# Nanobody substitutions against Stage V sporulation protein G

The target is Stage V sporulation protein G from Methanobrevibacter sp.

Target sequence: MKKPEKKTESVVKSIEVTRAKQFDNGGVVFDVVINDVTIYGCRVIEYKGGDFVSFPSRKGSDDKYYNHVYVKLTDEDSKEIISQVEKKLEE

Starting nanobody, numbered sequentially along the chain: QVQLQESGGGLVQPGGSLRLSCAASGSIDSSYIMGWYRQAPGKQRELVAAILNEDNIKYADSVKGRFTISRDNAKNTVYLQMNSLKPEDTAVYYCTAFNIVTYDLYWGQGTQVTVSS

Predicted complex (target, then binder):
């Protein structure tokens, strides 16, 4: 039996960013449809070496953040989302 | 306010391993991207690895497959496991904490890693 490769298969079948907004501080919020699920209030976090996609969350009574929704994204999925966000901001 | 202290640097032969640790003085939660940067003499500081959570990790191409970043939020500690070290990995390694809510960025003092035969 051969050892499995360290490669994460994507659970994402479709991505459509529907709205994006950039705030004065440079923060970006967007809405996206992933696998026919609409998720409002996602964020792009600008980071040196690569941007991160963050899903909507709340701050708990323990001062920790908890996601309302989460989708496991591959690097390719994240890049596709960010590319669509950038195009949306240009509209 | 977060203060960061690196440890675990040193001298190692090519092909060897080192594990860097970074202790944070403040609570590190899911609002922080933790990272490792390095700076070799005469070069610009560059990202080595960054972690938001287990599903959101980035590596520089030059270290993929050899280095592993991890974090233990309960211990306020971030690790960098460095395997198959090369002379090109010689640098001062800096720990960072970036708060995605406030956009504050904190740096450690750095720890020297030297890979030499």
């Amino acid at each position: 039996m051969k050892k499995p490769e360290k490669k994460t298969e994507s659970v994402v079948k479709s991505i459509e960013v529907t709205r994006a907004k950039q705030f004065d501080n440079g923060g970006v919020v967007f809405d996206v449809v992933i696998n026919d699920v609409t998720i409002y209030g996602c964020r792009v976090i600008e980071y040196k070496g690569g941007d991160f996609v963050s899903f909507p969350s709340r701050k708990g009574s323990d001062d920790k953040y908890y996601n309302h929704v989460y989708v496991k994204l591959t690097d390719e999925d994240s890049k596709e989302i960010i590319s669509q966000v950038e195009k949306k901001l240009e509209e | 306010q977060v203060q960061l202290q690196e440890s675990g640097g040193g001298l190692v032969q090519p092909g060897g391993s080192l594990r860097l640790s970074c202790a944070a003085s403040g609570s590190i939660d899911s609002s922080y991207i933790m990272g490792w940067y390095r700076q070799a003499p005469g070069k610009q500081r560059e990202l080595v690895a960054a972690i938001l959570n287990e599903d959101n990790i980035k590596y520089a191409d030059s270290v993929k497959g050899r280095f592993t970043i991890s974090r233990d939020n309960a211990k306020n500690t971030v690790y960098l496991q460095m395997n198959s070290l090369k002379p090109e990995d010689t640098a001062v390694y800096y720990c960072t904490a970036f708060n995605i809510v406030t956009y504050d960025l904190y740096w450690g003092q750095g720890t020297q890693v030297t890979v030499s035969s």

All structures and binding effects here are computational predictions, and none comes from an experiment.

1. Problem: The starting nanobody is the incumbent, the best design so far. Is Asn56Val, in its CDR2, likely to make it stickier toward the target? Solution: No, likely less sticky. Asn56 rests against target Phe52, whereas the valine design cannot be placed reliably on the target. Valine lacks the amide and branches close to the backbone, and either difference might matter.

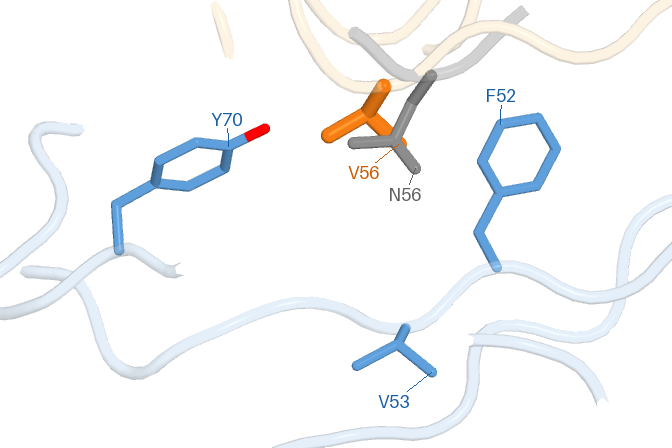
Asn56Val near target Phe52, Val53 and Tyr70, with the old side chain gray, the new one orange and target residues blue. Throughout, dashed lines are the polar contacts of just the one model drawn; some don't hold up in repeat predictions, and the text doesn't count them.

2. Problem: Is the CDR1 variant Asp29Leu predicted to be a stronger binder? Solution: No, it is predicted to bind about as well. Asp29 only grazes target Asp63, Lys64 and Tyr65. Leucine settles against Lys64, but binder Val101 loses contact with target Tyr65, so gain and loss may cancel. The incumbent stays.

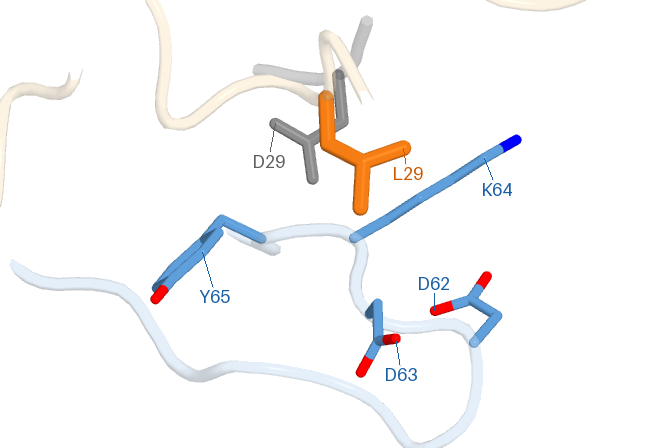
Asp29Leu beside target Asp63, Lys64 and Tyr65.

3. Problem: In your view, should Leu52Phe, in CDR2, make the binder stick better? Solution: No, predicted binding stays roughly where it was. Both side chains lie against the target's own Phe52. Binder Tyr37 gains packing and a backbone hydrogen bond with target Lys48, while binder Leu47 and Asp55 stop packing against target Tyr47 and Lys72, respectively. The ring seems tolerated, but Leu52 is retained.

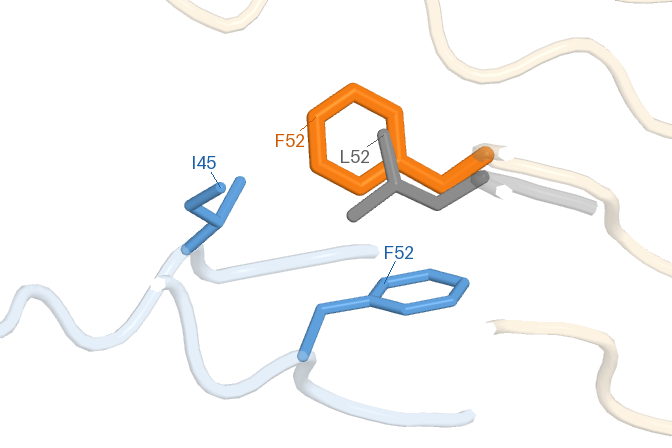
Leu52Phe with target Ile45 and Phe52.

4. Problem: True or false: relative to the incumbent, Ile33Met in CDR1 is predicted to favor binding. Solution: False; it is predicted to disfavor binding strongly. Ile33 touches two target rings, Tyr47 and Phe52, and with methionine no dependable complex emerges. Both residues are hydrophobic, which suggests that isoleucine's compact, branched shape matters here.

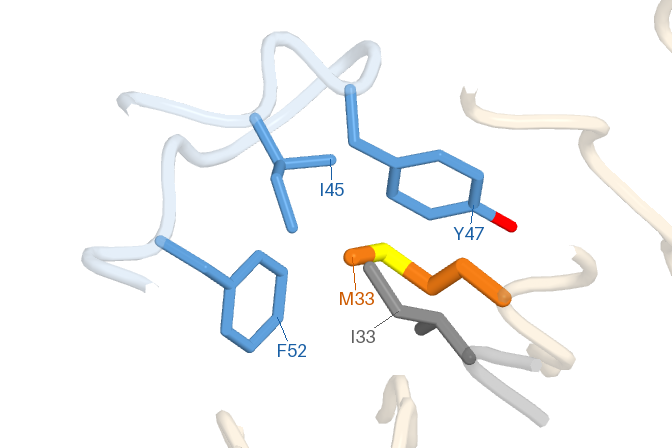
Ile33Met among target Ile45, Tyr47 and Phe52.

5. Problem: Is Leu52Val likely to make the binder stickier? Solution: No, likely far less sticky. Leucine reaches target Phe52, but the valine design's position on the target is uncertain. Since phenylalanine is tolerated here, valine may simply be too short to cover the target's ring.

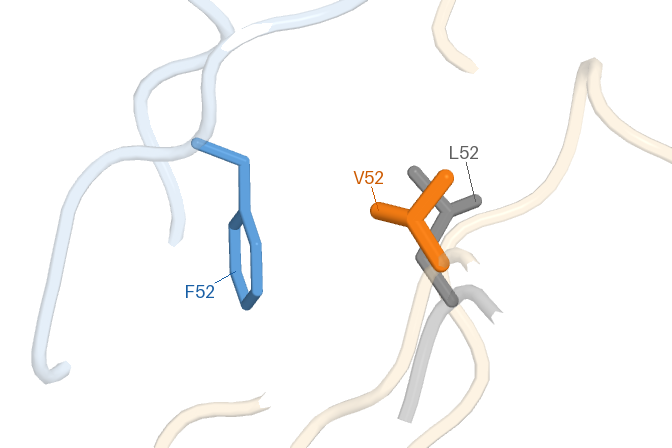
Leu52Val next to target Phe52.

6. Problem: Is the Gly35Leu variant, altered at the end of CDR1, expected to bind more strongly? Solution: No, it is a weaker binder in the prediction. Gly35 makes only glancing contact with target Tyr47, and adding leucine leaves no convincing binding arrangement. The absence of a side chain may be what gives the tyrosine room.

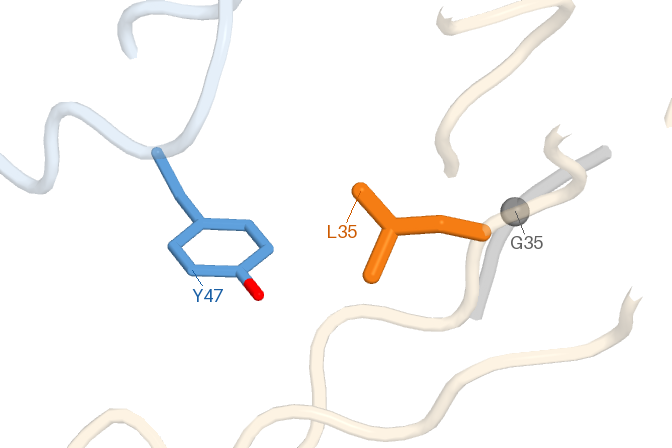
Gly35Leu beside target Tyr47.

7. Problem: Would you expect Leu52His to help the binder stick? Solution: No, it makes predicted binding worse. Leucine's contact with target Phe52 gives way to a complex too uncertain to interpret. Histidine has a ring, as phenylalanine does, but its polarity probably suits this hydrophobic spot poorly.

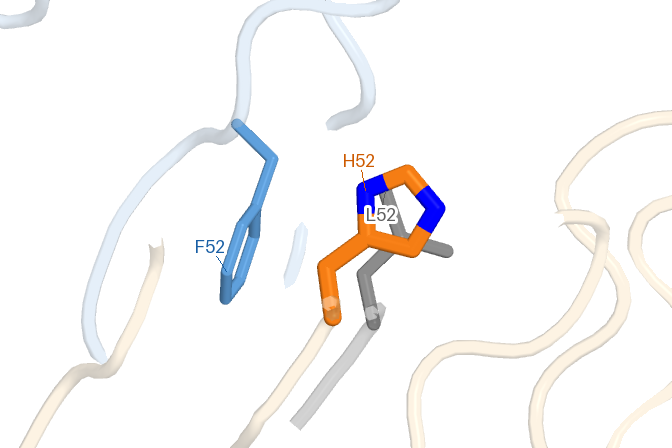
Leu52His next to target Phe52.

8. Problem: True or false: Gly35Arg would favor binding in the model. Solution: False; modelled binding is weaker. Where glycine just brushes target Tyr47, arginine yields no trustworthy placement. A hydrophobic and a charged side chain both fare poorly here, pointing to a lack of space.

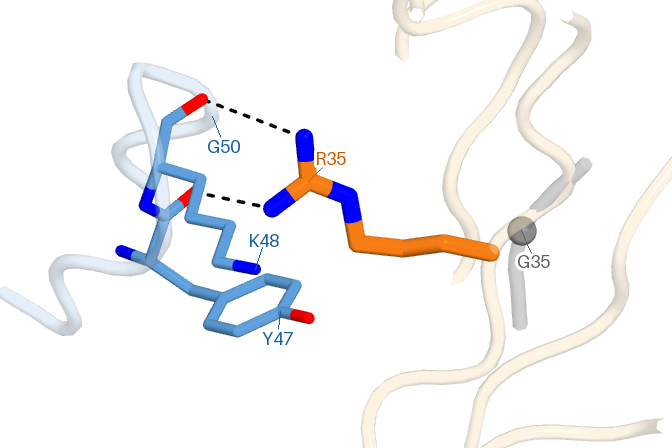
Gly35Arg near target Tyr47, Lys48 and Gly50.

9. Problem: Is Ser30Val, in CDR1, likely to make the binder stickier? Solution: Yes, likely much stickier. Serine hydrogen-bonds to the backbone of target Tyr65; valine instead lies along the strand formed by Tyr65, Tyr66 and Asn67. Binder Asp29 also gains packing with Tyr65, and binder Asn53 packs against and hydrogen-bonds to target Tyr70, though binder Leu47 leaves target Gly49. Broad nonpolar contact appears to be worth more than serine's bond. This design becomes the incumbent.

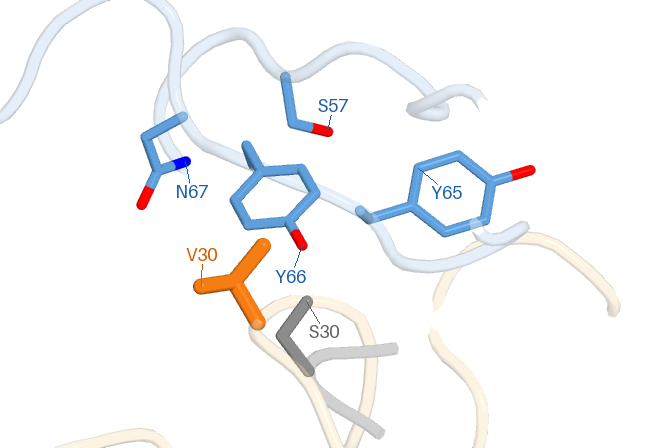
Ser30Val along target Tyr65, Tyr66 and Asn67.

10. Problem: With Val30 in place, is the Leu52Trp variant predicted to be a stronger binder? Solution: No, it is predicted to be weaker. Tryptophan extends beyond target Phe52 to Val53 and Ser54, but binder Ser27, Asp29 and Val30 lose packing with target Lys64, Tyr65 and Tyr66, respectively. The bulky ring may gain its local contacts by shifting CDR1 away from that strand.

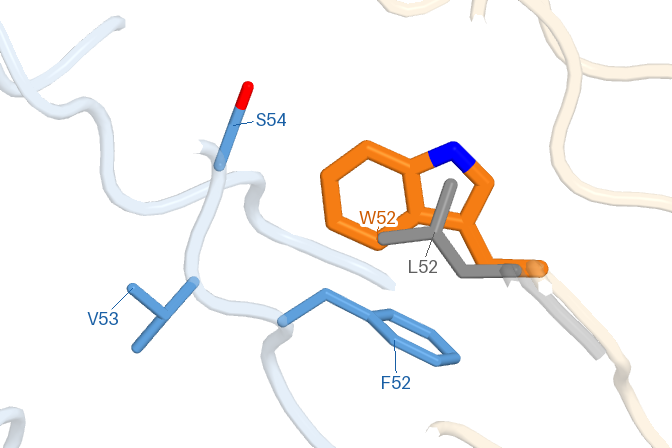
Leu52Trp with target Phe52, Val53 and Ser54.

11. Problem: Do you expect Val101Phe, in CDR3, to make the binder stick better? Solution: Yes, it improves predicted binding. Valine touches target Tyr65, while phenylalanine reaches both Tyr65 and Arg43, and binder Ile33 gains contact with target Ile45. Hydrogen bonds to Arg43 from binder Tyr103 and the Ile100 backbone disappear. Aromatic rings pair well with tyrosine and arginine, which plausibly outweighs that loss. The incumbent now carries Val30 and Phe101.

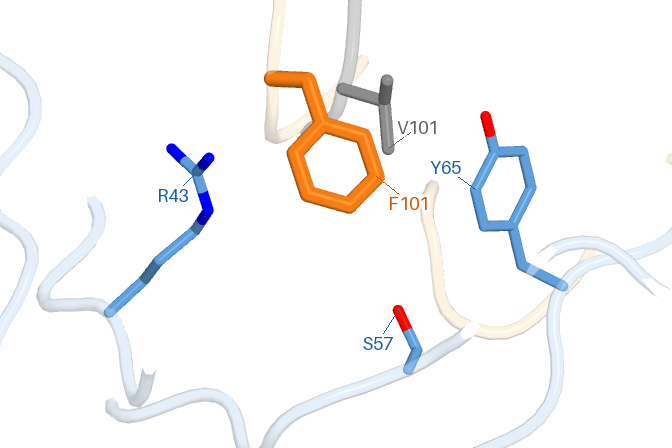
Val101Phe with target Arg43 and Tyr65.

12. Problem: True or false: relative to the incumbent, Ile100Glu in CDR3 is expected to favor binding. Solution: False; it is expected to disfavor binding. Glutamate keeps isoleucine's contact with target Ile45, hydrogen-bonds to Ser54 and restores the backbone bond to Arg43, while binder Val30 loses target Asn67. Partly burying a charge beside hydrophobic Ile45 may cost more than the bonds repay.

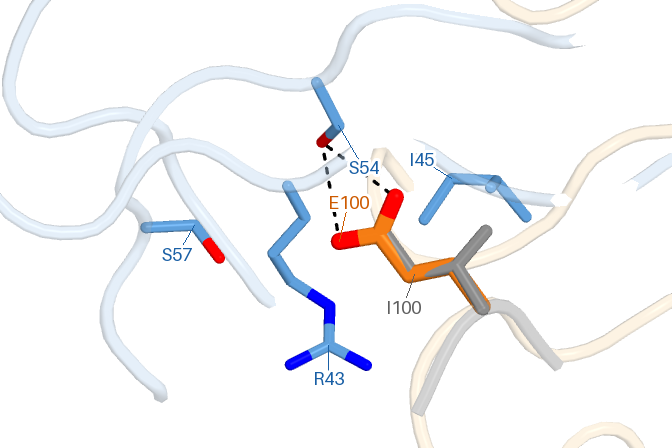
Ile100Glu near target Arg43, Ile45 and Ser54.

13. Problem: On the incumbent with Val30 and Phe101, is Asn56Val likely to make the binder stickier? Solution: No, likely far less sticky. Like asparagine, valine touches target Phe52. Binder Ile33 and Lys58 lose packing with target Ile45 and Asp51, respectively, although binder Asp55 gains a salt bridge to target Lys72 and the Ile100 backbone bonds to target Arg43. These exchanges do not readily explain so large a drop, but valine is disfavored on both backgrounds.

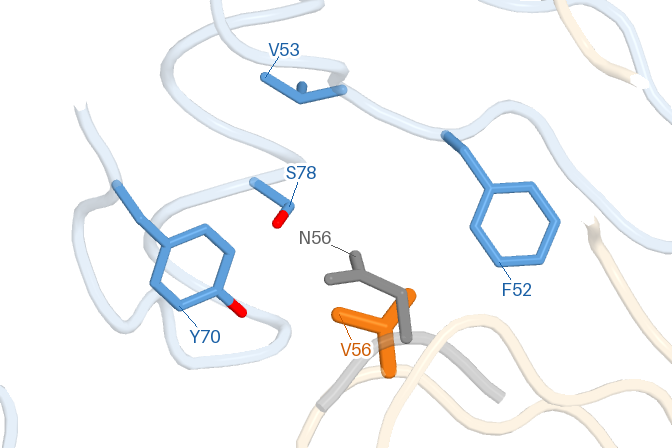
Asn56Val near target Phe52, Val53 and Tyr70.

14. Problem: Is the Asn56Gln variant computed to be a stronger binder? Solution: Yes, it is computed to be stronger. Glutamine keeps the contact with target Phe52, adds packing with Val53 and hydrogen-bonds to that residue's backbone. Binder Tyr37 gains a hydrogen bond to target Tyr47, and Asp55 a salt bridge to target Lys72, while binder Lys58 stops packing against target Asp51. The valine design shares those last two changes, so the longer amide's reach to Val53 is the likelier advantage. Gln56 joins Val30 and Phe101 in the incumbent.

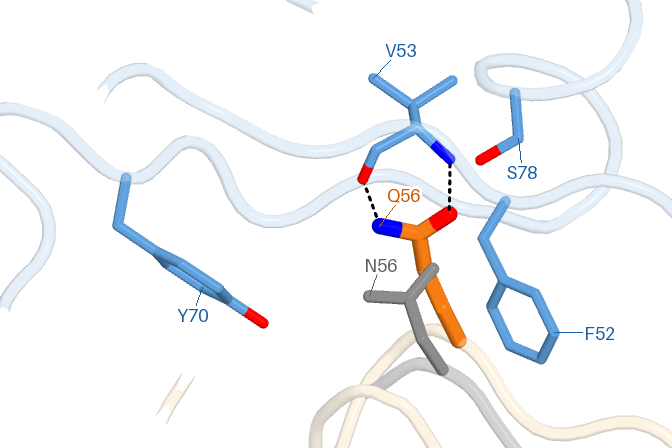
Asn56Gln with target Phe52, Val53 and Tyr70.

15. Problem: Would you expect Thr96Phe, at the base of CDR3, to help the binder stick? Solution: No, it makes predicted binding much worse. Threonine scarcely meets target Tyr47. Phenylalanine presses against it, but that tyrosine loses its hydrogen bond with binder Tyr37 and its packing with binder Leu47. The added ring probably crowds a site that already fits.

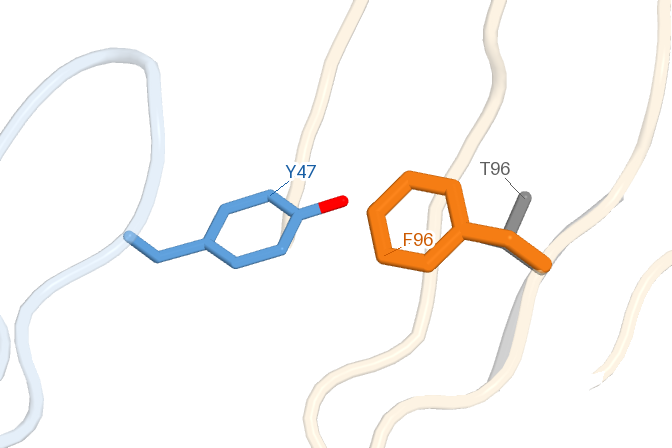
Thr96Phe beside target Tyr47.

16. Problem: True or false: relative to the incumbent, Val30Ile is predicted to favor binding. Solution: False; predicted binding is essentially unaffected. Isoleucine covers the same target residues, Tyr65, Tyr66 and Asn67, while binder Asp29 loses its packing with Tyr65. The extra carbon seems to add nothing useful, and Val30 stays.

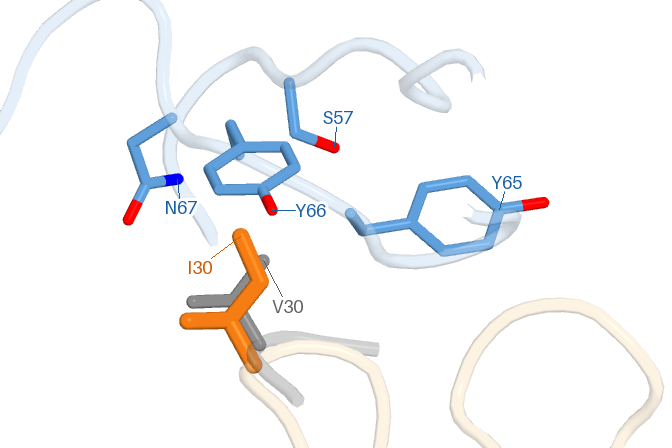
Val30Ile along target Tyr65, Tyr66 and Asn67.

17. Problem: Is Phe98Arg, in CDR3, likely to make the binder stickier? Solution: No, likely far less sticky. Phenylalanine spans target Ile45 and Tyr47; arginine keeps only Tyr47, which also loses its hydrogen bond with binder Tyr37. New contacts from binder Ala50 to target Phe52, and from binder Tyr103 to target Gly26 and Val28, evidently fail to compensate. A flexible, charged chain is probably a poor replacement for a ring on this hydrophobic patch.

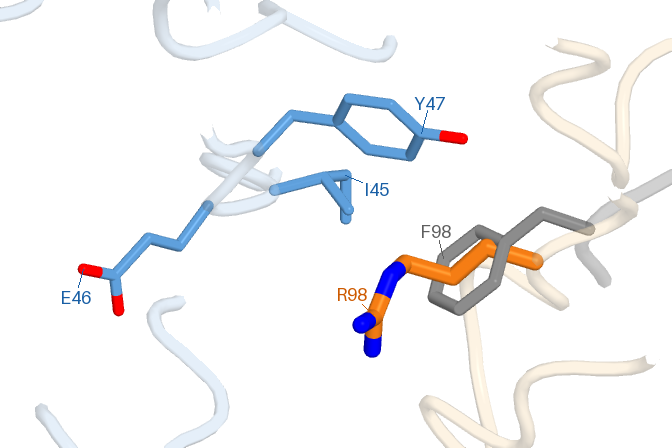
Phe98Arg near target Ile45, Glu46 and Tyr47.

The best overall is design 14, which combines Ser30Val, Val101Phe and Asn56Gln. It has a confidently modelled interface and is predicted to bind far better than the starting nanobody.

Final sequence: QVQLQESGGGLVQPGGSLRLSCAASGSIDVSYIMGWYRQAPGKQRELVAAILNEDQIKYADSVKGRFTISRDNAKNTVYLQMNSLKPEDTAVYYCTAFNIFTYDLYWGQGTQVTVSS

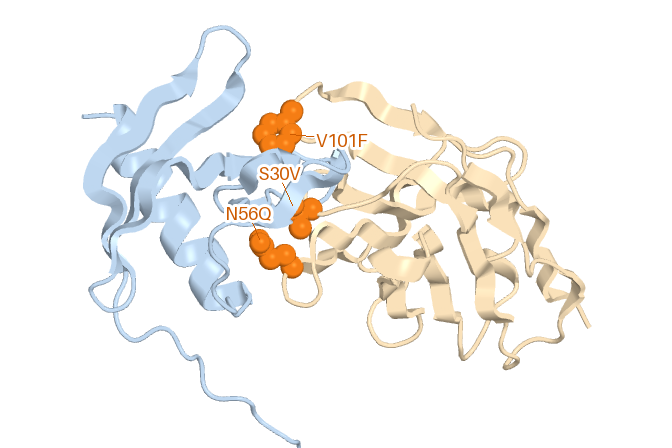
The whole final complex, with the target pale blue, the binder pale orange and side chains that differ from the start shown as orange spheres.

Against this target, the predictions favor well-fitted hydrophobic cover for Ile45, Tyr47 and Phe52, supplied by binder Ile33, Leu52, Phe98 and Ile100. Binder position 52 accepts leucine or phenylalanine, while shorter, polar or bulkier replacements fare worse. Along the target's Tyr65 to Asn67 strand, they favor valine or isoleucine at binder position 30, with an aromatic ring at 101 reaching target Tyr65 and Arg43.

Polar groups are favored where they find a suitable partner. Binder Gln56 reaches the backbone of target Val53, and the final model also pairs binder Tyr37 with target Tyr47, binder Asn53 and Asp55 with target Tyr70, and binder Glu54 and Asp55 with target Lys72, though those pairs are not tested directly.

The predictions argue against bulk at binder positions 35 and 96 beside target Tyr47, the charged replacements tried at 98 and 100, methionine at 33 and valine at 56. Extra contacts at one position are a poor guide when they come at the expense of the surrounding fit.